The target was a type II toxin-antitoxin system toxin of the RelE/ParE family, from Bacillaceae; the sequence may cover just one domain. Its site combined a helical face, where hydrophobic side chains lay among charged ones, with neighbouring strands.

Target sequence: MKVEWTETASNKLSEIKSELYSEQETAEYKVQLILEIEKTILQTGCLFPSRNYKNRNYVKVKPNIISYKYYPNKEIYLIVAFQHQRQNKRY

Starting minibinder, 93 residues: NEEEEEDEDAREGRRYYRLDEEAERMFEELASVLQELKRNKSLSSADRANITRLLGLLDRAKKRGSLASIYHANPDFFDFIRRFIREVKARIQ

The predicted pose of the binder on its target:
Amino acid sequence: MKVEWTETASNKLSEIKSELYSEQETAEYKVQLILEIEKTILQTGCLFPSRNYKNRNYVKVKPNIISYKYYPNKEIYLIVAFQHQRQNKRY
Amino acid sequence: NEEEEEDEDAREGRRYYRLDEEAERMFEELASVLQELKRNKSLSSADRANITRLLGLLDRAKKRGSLASIYHANPDFFDFIRRFIREVKARIQ
């Protein structure tokens, strides 16, 4: 199993800005965040499906909520949305 | 026997990615340069600590199979390491 990202989700990750961290700390934080997100998705699988959308699963990696689809024929989880928890969202 | 129709999100993901082996090779080249710089006796303690931290991140990403995803989802990290390497080389000359 692999985890992949749409360009849309990747762009949301790239919008993360830090007022508290150096350029290096921000770049490393984003790597650590990706590693934690992908680990969490691989451990969770499809256990928490969205109630509002078919073929949509989610995990929380504070403070973010990550939505992804499962493609069994390709053996991937594809991240389609990346949101900060303070944003209102529909499940 | 039935083919699954690929949706727009799946096509976007496929077109966005480079080959996994190429992404891994690019990061391995950066790691090799960082290891060489780490052995340089003119390296400051701050740069040595930063190189060690970056090498640790790359090793963890490799062991989890996430290097291709990092390259595609956070390409600024790759560019940052390349810029960091140039800056360290300038400082130790």
């Amino acid at each position: 199993m692999k985890v992949e990202w749409t360009e849309t989700a990747s762009n949301k990750l790239s919008e993360i800005k830090s007022e508290l961290y150096s350029e290096q700390e921000t770049a490393e934080y984003k790597v650590q965040l990706i590693l934690e997100i992908e680990k969490t998705i691989l451990q969770t699988g499809c256990l928490f499906p969205s109630r509002n959308y078919k073929n949509r699963n989610y995990v929380k990696v504070k403070p973010n909520i990550i939505s992804y689809k499962y493609y069994p024929n390709k053996e991937i989880y594809l991240i389609v949305a990346f949101q900060h928890q303070r944003q209102n969202k529909r499940y | 026997n039935e083919e699954e129709e690929e949706d727009e999100d799946a096509r976007e993901g496929r077109r966005y990615y480079r080959l996994d082996e190429e992404a891994e090779r690019m990061f391995e080249e950066l790691a090799s340069v960082l290891q060489e710089l780490k052995r340089n006796k003119s390296l400051s303690s701050a740069d040595r600590a930063n190189i060690t931290r970056l090498l640790g991140l790359l090793d963890r990403a490799k062991k989890r199979g996430s290097l291709a995803s990092i390259y595609h989802a956070n390409p600024d990290f790759f560019d940052f390491i390349r810029r960091f390497i140039r800056e360290v080389k300038a400082r130790i000359q």

All structures and binding outcomes here came from computation, with no experiment behind them.

At the start, the binder's acidic first helix met target K2, K69 and Y71 on the strands. Its other three helices covered the target helix running from E23 to K39, with binder I70 against target V31 and I34. In each round, a script made substitutions in the parent, the best design so far.

## Round 1: D7G and D20S

D7G and D20S, both in helix 1, were together predicted to be neutral. Binder D7 gave up a salt bridge to target K69 and a hydrogen bond to Y71, and binder D20 lost its bridge to target K2. The pose shifted, and binder E5 paired with target R56 and K69, perhaps compensating. The parent was kept.

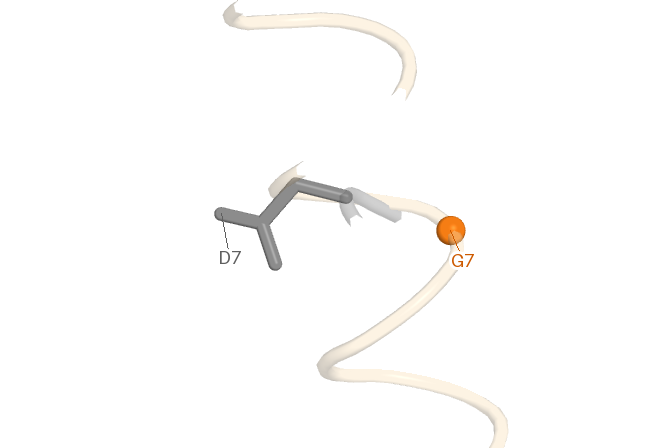
D7G, with the old binder overlaid on the new pose and no target residue near enough to draw; close-ups show old side chains in gray, new ones in orange and target residues in blue. The close-ups each come from a single predicted structure, whose polar contacts are dashed; the discussion ignores those that don't recur across predictions.

## Round 2: D9E, S69H and F80N

With D9E, S69H and F80N, predicted binding was weaker. Binder E9 preserved the salt bridge to target K69 but lost contact with V80. In a shifted pose, binder H69 reached target W5, S10 and I34, forfeiting serine's hydrogen bonds to E38 and the V3 backbone. In helix 4, N80 touched only target Q24, whereas phenylalanine had also covered E23 and A27. Any of these losses could have mattered, and the changes were dropped.

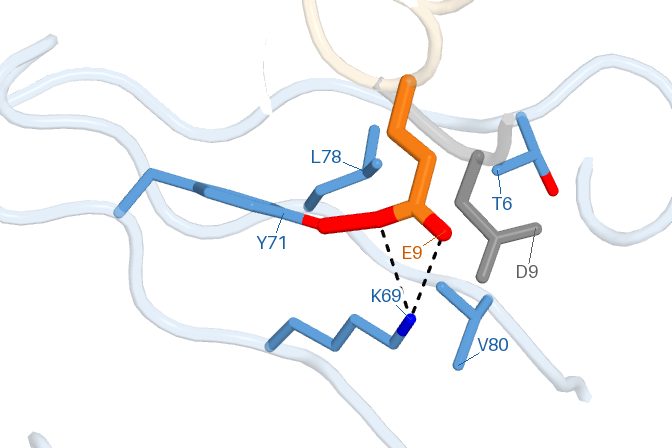
D9E beside target T6, K69, Y71, L78 and V80.

## Round 3: A10E and A61S

The modelled interface improved with A10E and A61S. Binder E10 kept alanine's contact with target Y71 and extended to K74, forming a salt bridge. In helix 2, S61 only grazed target V31 and L35, much as alanine had grazed L35. The new charge pair was a plausible explanation, although it was not tested alone. Both substitutions were carried forward.

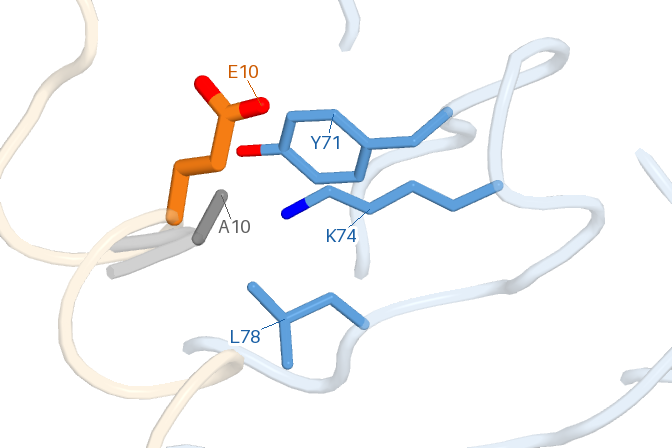
A10E with target Y71, K74 and L78.

## Round 4: E12D and A73D

E12D with A73D was predicted to destabilize the complex severely. In the parent, binder E12 lay against target T6 and E7, and binder A73 against target S10. The variant could not be placed reliably, so its contacts were unknown. Forcing a carboxylate into alanine's small space may have been costly. Neither change was retained.

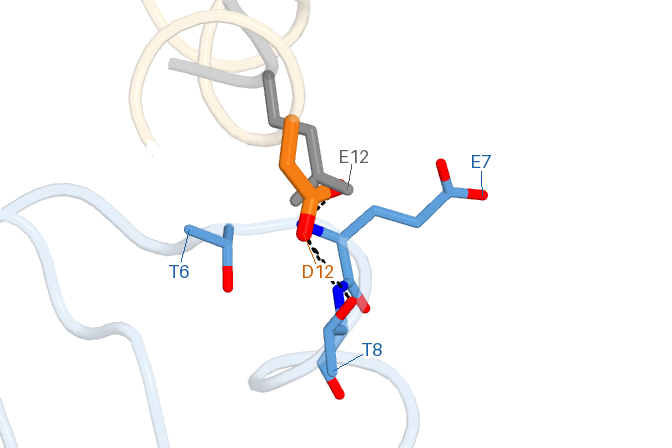
E12D near target T6, E7 and T8.

## Round 5: I70L and H72T

Two helix 3 substitutions, I70L and H72T, made predicted binding much weaker and were discarded. Binder L70 still met target V31 and I34, and binder T72, like histidine, only brushed target S10. Farther away, binder F80 lost target E23 and A27. These modest differences did not explain so large a decline.

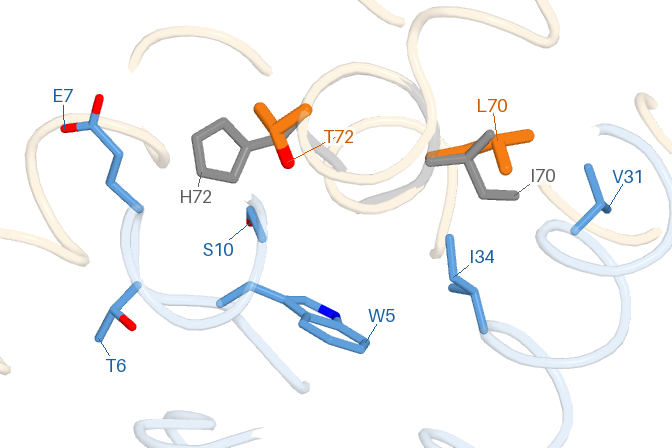
I70L and H72T among target W5, T6, E7, S10, V31 and I34.

## Round 6: L54P and G65D

L54P and G65D left predicted binding about the same. Binder D65, in a loop, gained a salt bridge to target K2, while binder P54 lost leucine's marginal contact with target E28. Proline tends to strain a helix, so a gain and a cost may have cancelled. The parent stayed.

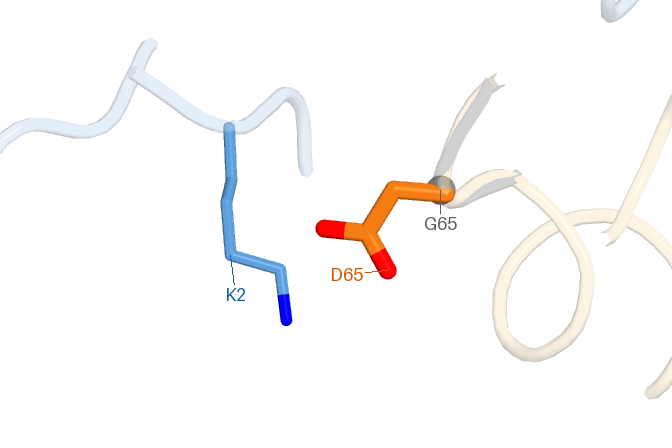
G65D beside target K2.

## Round 7: D7L and F80W

The pairing of D7L and F80W was predicted to be deleterious. Leucine could not replace binder D7's salt bridge to target K69. Despite its larger ring, binder W80 held only target Q24, losing E23 and A27. A bridge gained between binder R83 and target E23 apparently fell short of compensating, and the pair was set aside.

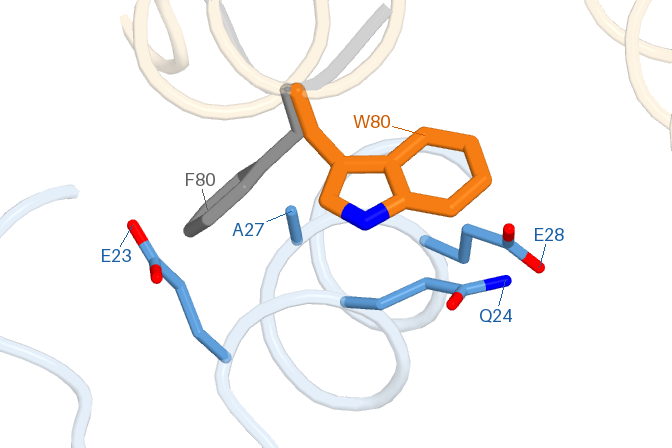
F80W with target E23, Q24, A27 and E28.

## Round 8: R60H and S69Y

After R60H and S69Y, the modelled interface deteriorated sharply. Binder R60 had only skimmed target Q32 and L35, whereas binder S69 had hydrogen-bonded to target W5 and E38. Tyrosine may have been too bulky there, but no trustworthy pose emerged to check that idea. The parent was unchanged.

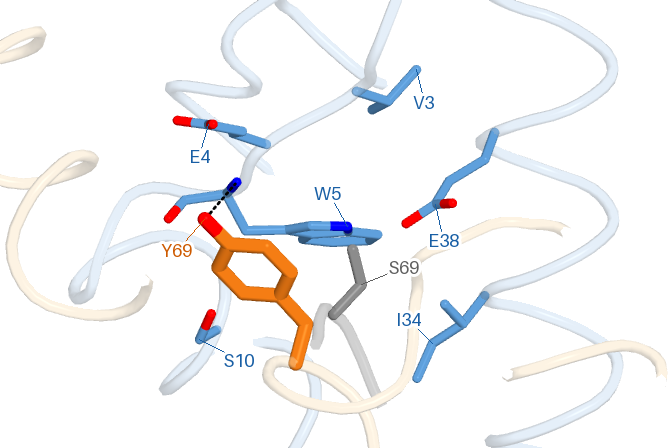
S69Y amid target V3, E4, W5, S10, I34 and E38.

## Round 9: D9R, S66D and S69I

D9R, S66D and S69I were predicted to weaken binding greatly. Reversing the charge at binder position 9 removed salt bridges to target R56 and K69. Binder D66 placed a negative charge beside target E38, formerly serine's hydrogen-bond partner. As the pose moved, binder I69 settled against target W5, S10, L13 and I34, without serine's hydrogen bonds. The added packing seemingly could not repay the polar losses, and none of the three was kept.

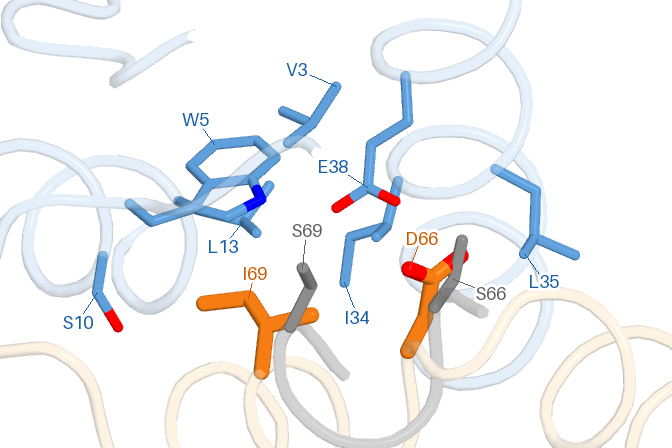
S69I and S66D with target W5, S10, L13, I34, L35 and E38.

## Round 10: R60Q and S61K

Predicted binding was far weaker with R60Q and S61K in helix 2. Both original residues had made only glancing contact around target L35, and the variant had no dependable pose. A long, charged lysine may have fitted poorly beside the target's hydrophobic V31 and L35, though losing the arginine could also have mattered. The parent stood.

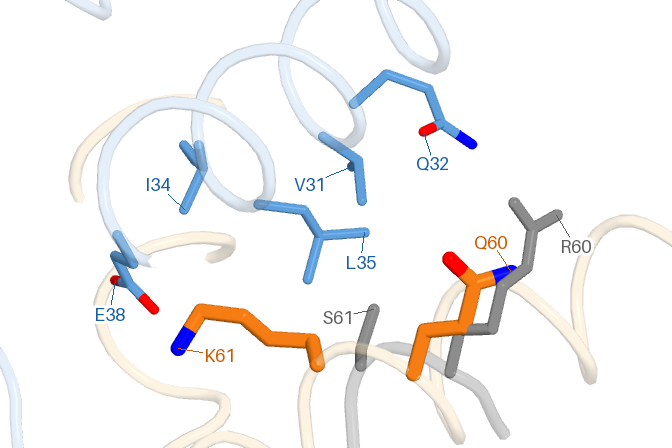
S61K and R60Q near target V31, Q32, I34, L35 and E38.

## Round 11: D9A and F80V

D9A and F80V were predicted to stabilize the complex. Binder A9 surrendered aspartate's salt bridges to target R56 and K69 and rested against the Y71 ring, a suitable partner for a methyl group. Binder V80 lost target A27 but, unlike asparagine or tryptophan, retained both E23 and Q24. Binder Y16 also gained a hydrogen bond to the target W5 backbone, and binder R83 a salt bridge to target E23. The smaller side chains may have let the helices seat better, and this design became the parent.

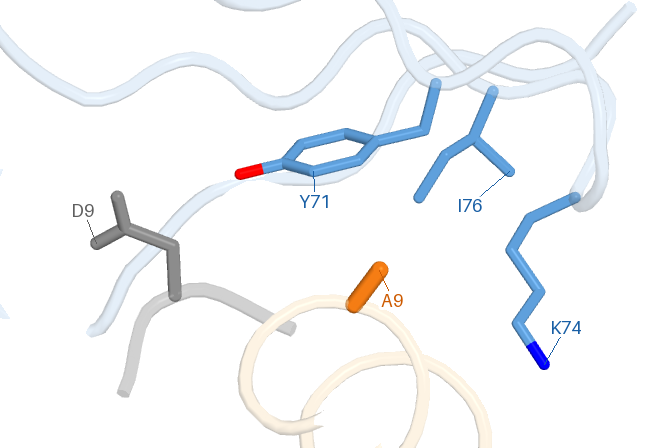
D9A, with the old binder overlaid on the new pose, beside target Y71, K74 and I76.

## Round 12: E5H and R53Y

With E5H and R53Y, the modelled interface deteriorated. Binder H5 lost glutamate's contact with target Y71. In helix 2, Y53 lay against target E28 and hydrogen-bonded to Q32, but could not reproduce arginine's salt bridge to E28. The losses appeared to outweigh new hydrogen bonds to target E4 and Q24, and both substitutions were dropped.

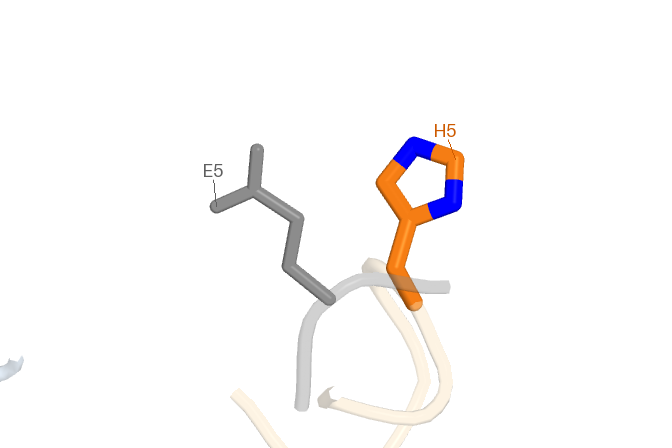
E5H, with the old binder overlaid on the new pose and no target residue within drawing range.

## Round 13: L54M, H72K and V80T

The combination of L54M, H72K and V80T was predicted to be beneficial. Binder K72 kept the hydrogen bond that histidine made to the target W5 backbone in this parent, lost one to S10, and added a salt bridge to E7. Binder T80, branched like valine, preserved contact with target E23 and Q24, while binder M54 sat more loosely on target E28 than leucine had. Charge pairing offered a likely, though unisolated, explanation. All three were carried forward.

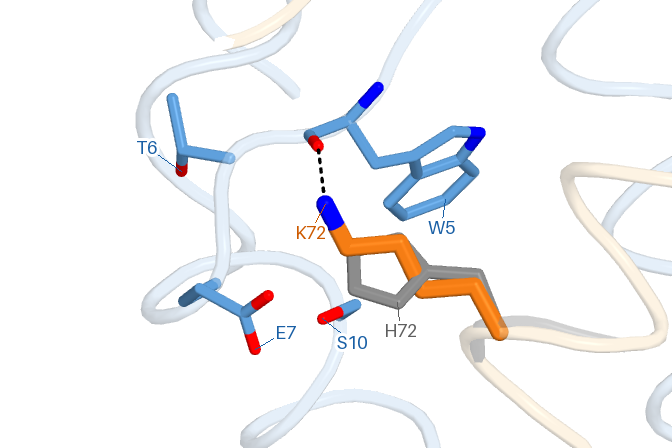
H72K with target W5, T6, E7 and S10.

## Round 14: E5A and G13S

E5A and G13S made little difference to predicted binding. Alanine lost binder E5's salt bridge to target K69 and most contact with Y71. Possibly in compensation, binder S13 supplied a hydrogen bond to target E4 that glycine had lacked, and binder E10 regained its bridge to target K74. The parent was retained.

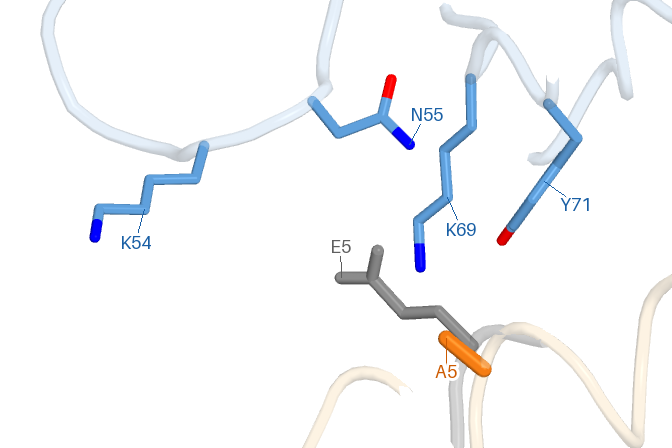
E5A near target K54, N55, K69 and Y71.

## Round 15: E5L and E12D

E5L with E12D was predicted to be neutral. Binder L5 made only faint contacts in place of glutamate's bonds, and binder D12 left target L78 and sat near the like-charged E7. Binder E10 again paired with target K74, and the parent stayed. Tolerance of E12D here cast suspicion on A73D in round 4, although the parents differed.

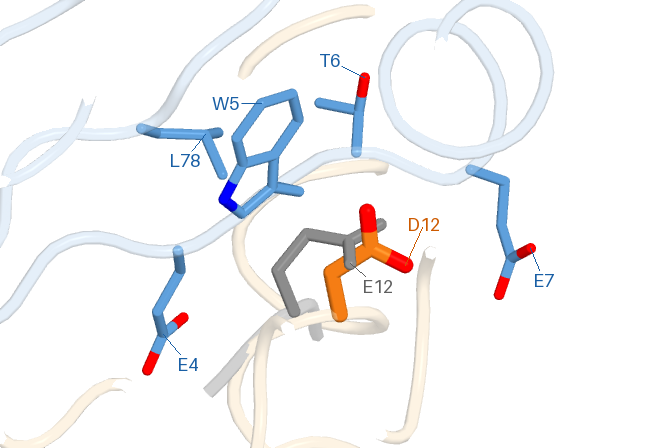
E12D beside target E4, W5, T6, E7 and L78.

## Round 16: E12N, R64S and T80V

The modelled interface held steady with E12N, R64S and T80V, which were not adopted. Binder N12 kept target L78 and added a hydrogen bond to E4. Binder S64 removed a positive charge near target K39 but sacrificed packing against L35, perhaps an even trade. Binder V80 met target E23 and Q24 just as threonine had.

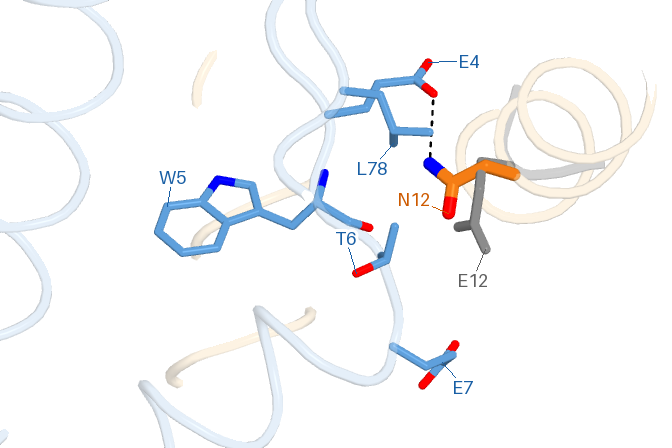
E12N with target E4, W5, T6, E7 and L78.

## The resulting design

The best design came from round 13, with predicted binding much stronger than at the start and a confidently modelled interface. It carried D9A, A10E, L54M, A61S, H72K and F80T.

Final sequence: NEEEEEDEAEREGRRYYRLDEEAERMFEELASVLQELKRNKSLSSADRANITRMLGLLDRSKKRGSLASIYKANPDFFDTIRRFIREVKARIQ

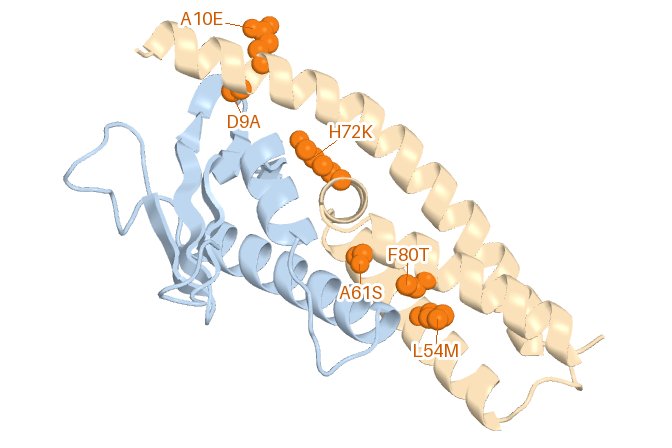
The whole final complex, with the target pale blue, the binder pale orange and side chains that differ from the start as orange spheres.

## What this target wanted

The predictions favored a hydrophobic centre, with binder L57, I70 and F77 gathered around target V31. Small binder residues sat alongside: S66 and S69 hydrogen-bonded to target E38, and A73 fitted against target S10. Around this centre, the binder's positive R53, K72 and R83 paired with target E28, E7 and E23, respectively.

On the strands, the favored design offered acidic E5 and E8 to target K69, a small A9 to target Y71, and an aromatic Y16 to target E4 and W5, while its E10 lay against nearby target K74. Individual salt bridges in this region appeared replaceable. At binder position 80, compact valine or threonine suited target E23 and Q24.

The predictions disfavored designs with larger residues at binder position 69, aspartate at 66 or 73, lysine at 61, tyrosine at 53, or asparagine or tryptophan at 80, as well as the mild-looking pair I70L and H72T. Because substitutions always came in groups, each single-position preference remained an inference.